Researcher: A loop phenylalanine stands out at this site on a DUF4265 domain-containing protein from Herbidospora. The starting design is a 71-residue minibinder.

Target: MRKASARTYTWLYRDSTDDAGDTWLEVAFVRGLSADEALARLTPEKELYATPAEGGTVVFFGGLSKHPRDLTPLLSAGTAAALVEVTVDDDRFAYYEDGRLITAFNLFTYDTREGLDPDRFRAEVEDLRLHVTGDSVDFPADHAARALALADRATGVRLPRDRNA

Starting binder: MNKTNAIYQMYLKLYKKGLIDQKKIEEKRELIREFRLEIIGLIKKLREEGKEEIPEEIFDKKLEEFIKKFQ

Modelled complex:
Amino acid sequence: MRKASARTYTWLYRDSTDDAGDTWLEVAFVRGLSADEALARLTPEKELYATPAEGGTVVFFGGLSKHPRDLTPLLSAGTAAALVEVTVDDDRFAYYEDGRLITAFNLFTYDTREGLDPDRFRAEVEDLRLHVTGDSVDFPADHAARALALADRATGVRLPRDRNA
Amino acid sequence: MNKTNAIYQMYLKLYKKGLIDQKKIEEKRELIREFRLEIIGLIKKLREEGKEEIPEEIFDKKLEEFIKKFQ
């Protein structure tokens, strides 16, 4: 399986973005859990949807919940999970192992990175062009798709395109 | 200036001024949201006029006003 690139999740980015270019995407990639196992960890939440994926599952947080950052650590217990948030309020990537925050950063400002190992994915972030340097560079408009690719690389979870949608 | 670059330039300028880290982003979420919504609204208005991007002079003025509020 090839490494996820900016093109791997273009379909999901498009499905999460309206005609005005406003994206709403809150999703966790979870290594090693089935959809049922992931949802069982999150039982009080009714606005959640989990989709089986290669290597684990992907959990979608409905736009009405404010819990993705509270819930994703629970999903990572005994394993790993990555959270991608691209909304009007936020542009953030976070990665957890066994309930612990390993790294998180604002997608527009990698230098805000924090966690137990903030540089864990520096090479991947640079390869995906999520660490843009210099005053005159254009920031990638498809940064949400690149953040999804980072979540894929970080967890080893691959969500195939759903052609029935 | 398109929307993505406008938001990027906002964060970049705040970072260069030493005004931002993850904690400050969370403390100032509502102010950041207001600016981002202002940019979105301006782009929608410009599209109604057949334009695709914010003129840089207009953006620079709005960004400077925002930075003053952010401090």

How do they meet?

Modeller: Binder helix 1 lies against that phenylalanine, target F108, and nearby V132 and F139. Helix 2 covers target N106 and offers arginines to the acidic D89, D90 and D91. All structures and binding effects here are computed rather than measured. Each mutant is compared with the parent sequence, meaning the best design so far.

Researcher: Would the Y11W mutant bind more weakly than the parent sequence, or more strongly?

Modeller: Much more weakly, the prediction says. Y11, in helix 1, rests against target N106 and F108. With tryptophan there is no reliable bound arrangement, so I can only infer that the larger ring fits poorly.

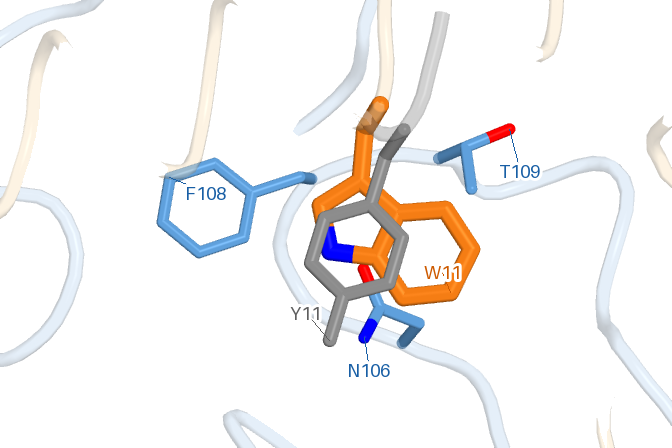
Y11W beside target N106, F108 and T109, with the old side chain gray, the new one orange and target residues blue. Only one of the repeated predictions is pictured each time, with dashes for its possible hydrogen bonds; the discussion ignores those that don't recur across predictions.

Researcher: Does Y8H with Q9N improve binding?

Modeller: Yes, predicted binding improves, and this becomes the parent sequence. In helix 1, H8 keeps the tyrosine's packing against target F108, V132 and F139 but drops its hydrogen bond to the G134 backbone. Position 9 only grazes target D135, before and after. Elsewhere, binder Q22 gains a hydrogen bond to target R92, and binder T4 leaves target F108. The smaller ring may sit more comfortably, but neither change can be credited alone.

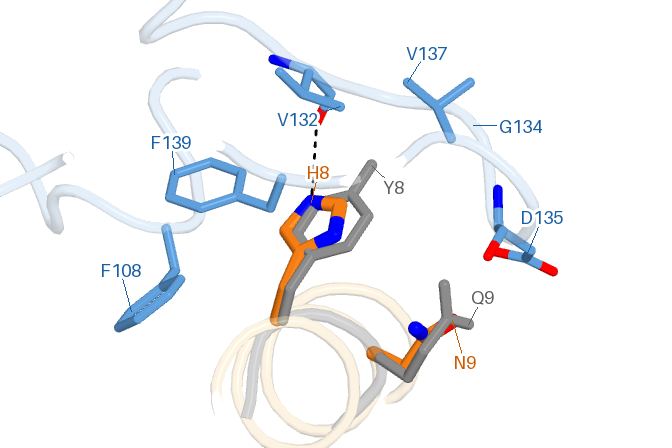
Y8H and Q9N with target F108, V132, G134, D135 and F139.

Researcher: Should I prioritize Y15R when choosing which binders to make?

Modeller: No, deprioritize it; predicted binding falls sharply. Y15, in helix 1, lies against target T109 and D111. Arginine might seem a natural partner for that aspartate, but the mutant cannot be placed with confidence. Its long, charged side chain may not suit the local geometry.

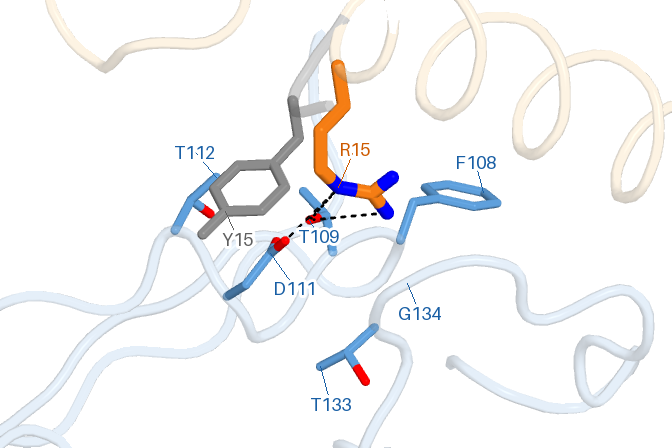
Y15R with target T109, D111 and T112.

Researcher: Is binding preserved, improved or reduced following K3I with I20R?

Modeller: Greatly reduced, in the model. K3, in helix 1, forms a salt bridge with target D22 and a hydrogen bond to the G21 backbone, neither possible for an isoleucine side chain. I20, in a binder loop, only brushes target T112. No dependable complex emerges, and either change could be responsible.

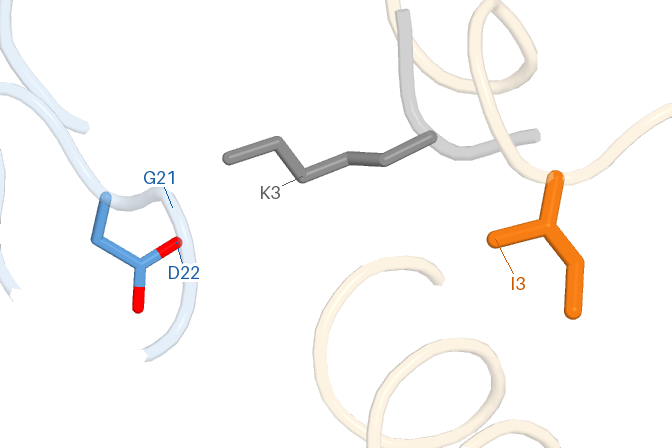
K3I near target G21 and D22, with the mutant laid onto the parent sequence's pose.

Researcher: Is binding gained or reduced with I43D?

Modeller: Gained, by prediction, so D43 joins the parent sequence. Neither residue at this helix 2 position makes lasting contact with the target. Binder K3 shifts its backbone hydrogen bond from target G21 to A20, while binder R47 loses its own to A20. These contacts do not explain the gain.

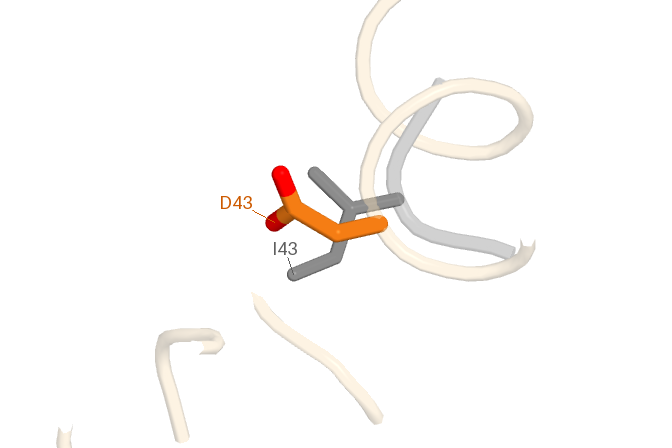
I43D, with no target residue close enough to be drawn.

Researcher: Can you tell me whether the H8R mutant binds less or more avidly than the parent sequence?

Modeller: Far less avidly, as modelled. H8 now hydrogen bonds to the backbone of target F108 and V132 while nestling against both and F139. Arginine bonds to the V132 and G134 backbone and still touches the phenylalanines, but loses the packing on V132. Binder T4 regains target F108. A compact ring perhaps suits this hydrophobic patch better than a flexible, charged chain.

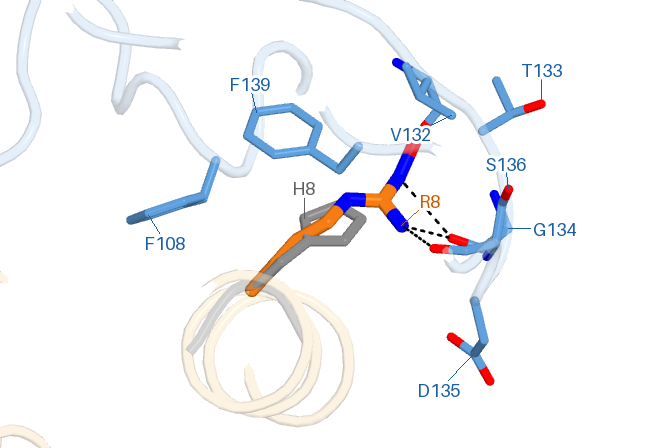
H8R with target F108, V132, G134 and F139.

Researcher: Would the R47A mutant bind more weakly or more strongly?

Modeller: Probably neither; the predictions are roughly equal, and the parent sequence stays. R47, in helix 2, by now only skims target A20, so little seems lost when alanine makes no regular contact.

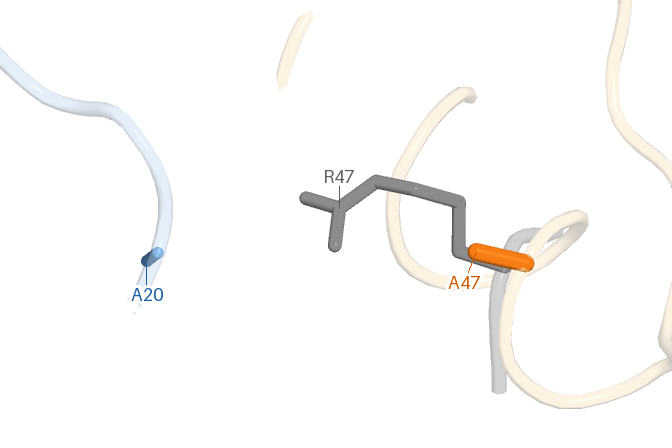
R47A near target A20.

Researcher: Does Y15S with I25S improve binding?

Modeller: No, it makes predicted binding much worse. Binder Y15 leans on target D111, and I25, in helix 2, covers target N106. The mutant has no convincing placement. Small, polar serines would plausibly leave both surfaces uncovered, though their effects cannot be separated.

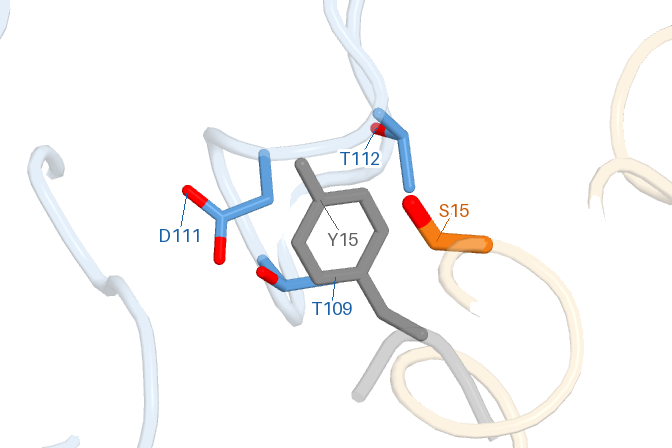
Y15S with target T109, D111 and T112.

Researcher: Should I prioritize Q22S with R33Y?

Modeller: No; expected binding falls steeply. Both sit in helix 2. Q22 hydrogen bonds to target R92 and T112 and touches F105 and E114, whereas serine reaches only E114. Y33 lies against target V88 and D89 but lacks arginine's salt bridge to D89. Binder I40 gains contact with target V88. Either the shortened side chain or the lost charge could account for the fall.

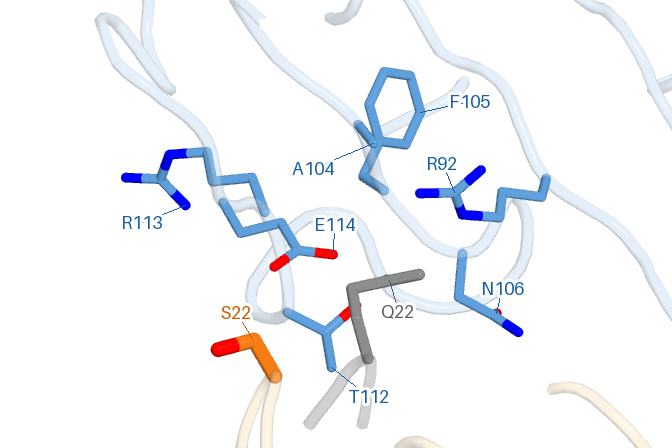
Q22S with target R92, F105, T112 and E114.

Researcher: Is binding preserved, improved or reduced following K16M?

Modeller: Reduced, and by a large computed margin. K16, in helix 1, forms a salt bridge with target D135. Methionine is similar in length but uncharged, and holds no stable contact, which suggests that the charge matters in this parent sequence.

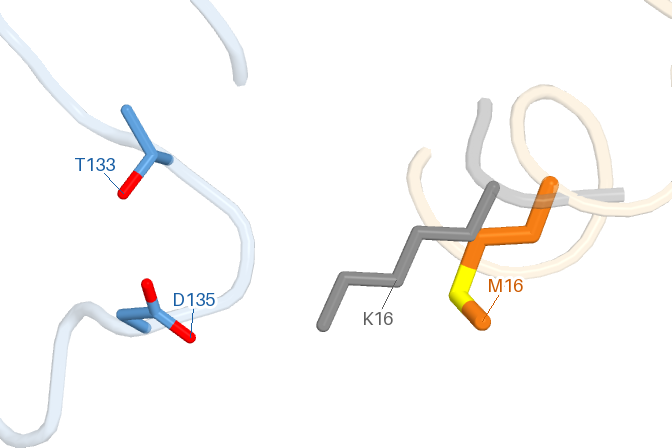
K16M with target T133 and D135.

Researcher: Is binding gained or reduced with I25L?

Modeller: Greatly reduced, in the prediction. I25 sits against target N106, and with leucine the binder's position becomes uncertain. The side chains are equal in size, but isoleucine branches closer to the backbone, so shape probably matters here beyond hydrophobicity.

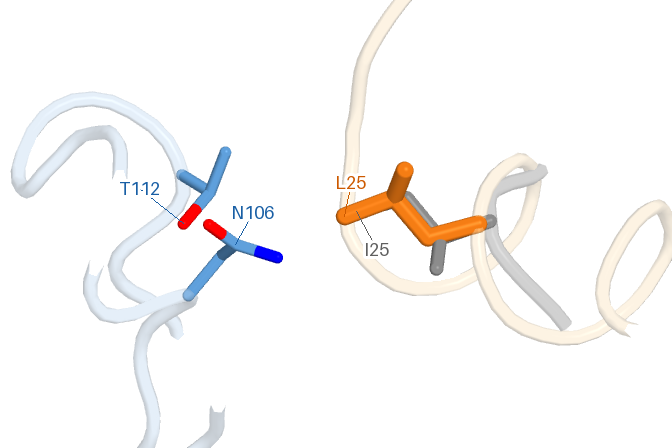
I25L with target N106 and T112.

Researcher: Does the R47F mutant bind less or more avidly than the parent sequence?

Modeller: About equally avidly, as computed, so it is not carried forward. Phenylalanine gives up arginine's glancing contact with target A20 and finds no steady replacement. Together with the alanine result, this suggests position 47 contributes little.

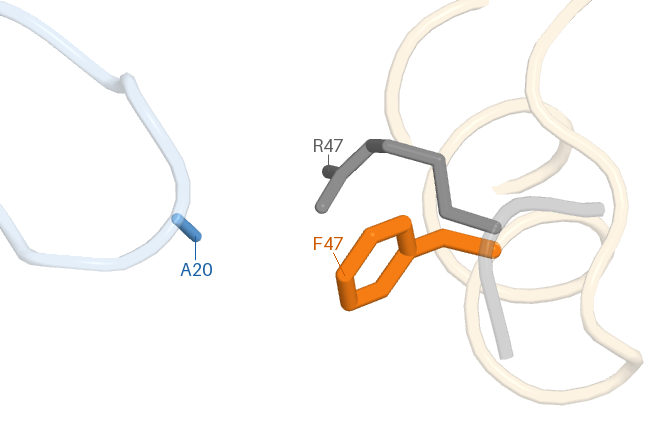
R47F near target A20.

Researcher: Would Y11F with E26D bind more weakly or more strongly?

Modeller: Much more weakly, the model suggests. Lacking the hydroxyl, F11 keeps target F108 but loses N106. In helix 2, D26 retains glutamate's salt bridge to target R69 and no longer sits close to the like-charged D90. Binder Q22 also loses its hydrogen bonds to target R92 and T112. The hydroxyl may matter, but this pair does not isolate it.

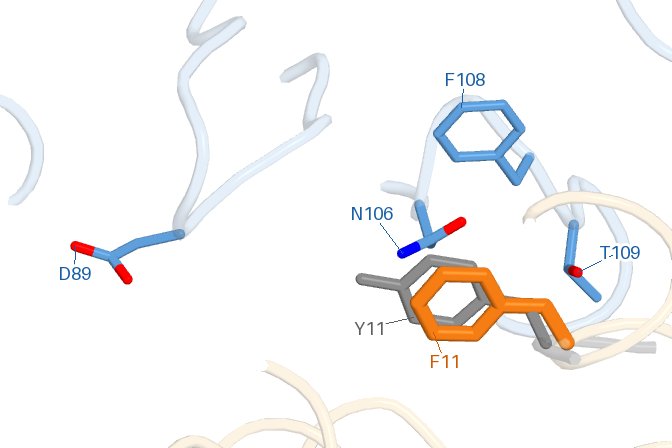
Y11F with target D89, N106, F108 and T109.

Researcher: Does H8F with R47K improve binding?

Modeller: No, modelled binding is far worse. F8 touches target F108, V132 and F139 and adds S136 and D138, but cannot make histidine's hydrogen bonds to the target backbone. K47, like arginine, just grazes target A20.

Binder L12 and Y15 gain contact with target G134, and Y15 hydrogen bonds to target D111. However, binder N5 and Q22 lose their hydrogen bonds to the target's F139 backbone and R92 respectively, and binder K16 loses its salt bridge to target D135. Since position 47 tolerates other changes, H8F is the likelier cause, though it is not tested alone.

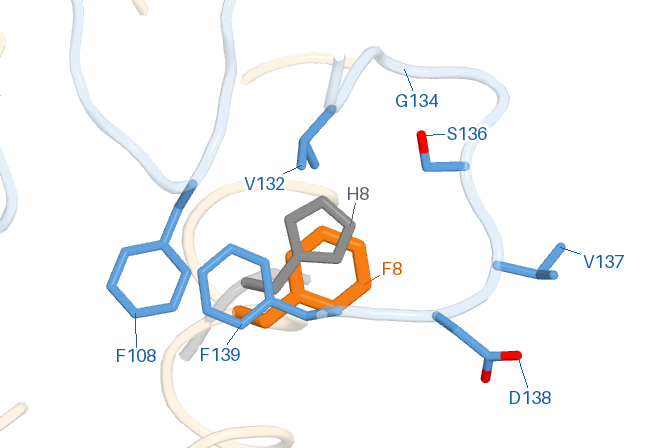
H8F with target F108, V132, S136, D138 and F139.

Researcher: Should I prioritize Y15N?

Modeller: No particular reason; predicted binding is essentially unchanged, and the parent sequence keeps Y15. Asparagine stays against target D111 and adds a hydrogen bond to it, which may compensate for the missing ring.

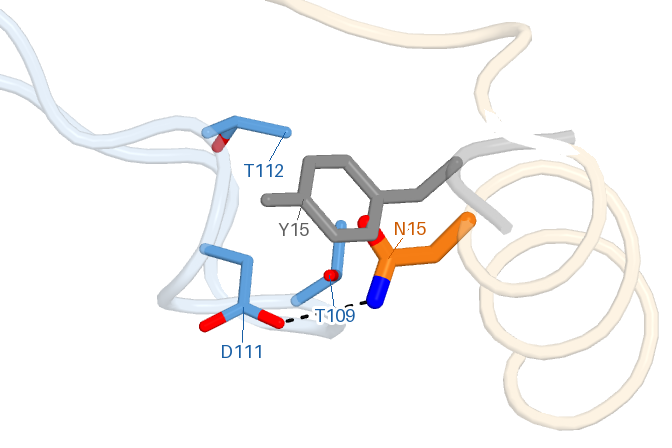
Y15N with target T109, D111 and T112.

Researcher: Is binding preserved, improved or reduced following Q22L?

Modeller: Improved, by prediction, and L22 enters the parent sequence. Leucine gives up the hydrogen bonds to target R92 and T112, keeps F105 and E114, and adds packing against A104, N106 and T112. Binder R29 settles against target D89 while losing its salt bridge to D90. Broader nonpolar contact seems to outweigh hydrogen bonds for which water also competes.

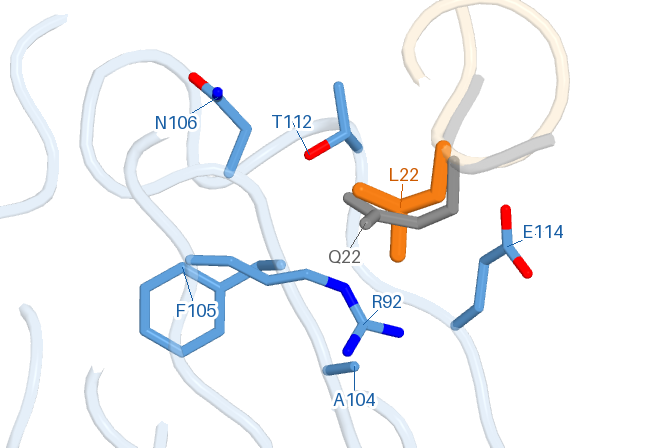
Q22L with target R92, A104, F105, N106, T112 and E114.

Researcher: Is binding gained or reduced with I7L and I25S together?

Modeller: Reduced severely, as predicted. I7, in helix 1, rests on target F108, and binder I25 on target N106. The mutant yields no trustworthy complex. Position 25 is suspect, since every mutant altering it fares badly, but I7L may contribute.

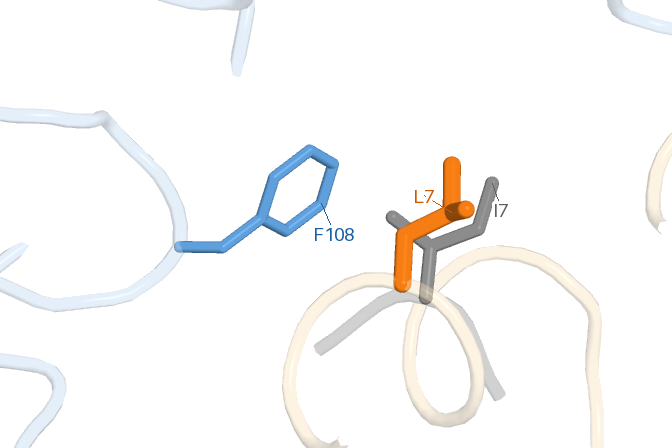
I7L beside target F108.

Researcher: Which design is best overall?

Modeller: The one carrying Y8H, Q9N, I43D and Q22L. It is predicted to bind far better than the start, with a confidently modelled interface.

Final binder: MNKTNAIHNMYLKLYKKGLIDLKKIEEKRELIREFRLEIIGLDKKLREEGKEEIPEEIFDKKLEEFIKKFQ

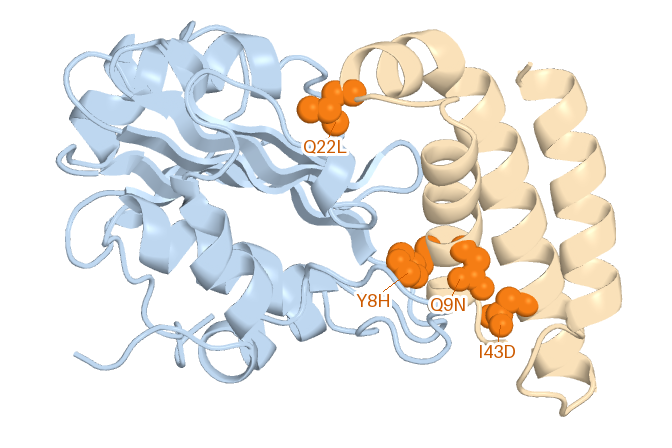
The final complex, with the target pale blue, the binder pale orange and side chains that differ from the start as orange spheres.

Researcher: What does this target want from a binder?

Modeller: On helix 1, the predictions favor close packing around target F108, supplied by binder I7, H8 and Y11. Position 8 appears to suit a compact ring that can hydrogen bond to the target backbone, while tyrosine at 11 spans target F108 and N106. Position 15 accepts tyrosine or asparagine against target D111. Lysines at 3 and 16 look worth keeping, although the K16 salt bridge is absent from the final model.

On helix 2, they favor leucine at 22 against the target strand from A104 to N106, and isoleucine at 25. Charge complements that packing: binder R29 and R33 pair with target D89, binder R36 with target D91, and binder E26 with target R69, though none is tested alone. Aspartate is favored at 43 for unclear reasons, and position 47 is tolerant.

The predictions argue against arginine at 8 or 15, tryptophan at 11, methionine at 16 and even leucine at 25. Less certainly, because the evidence comes from paired changes, they disfavor phenylalanine at 8 or 11 and serine at 15, 22 or 25.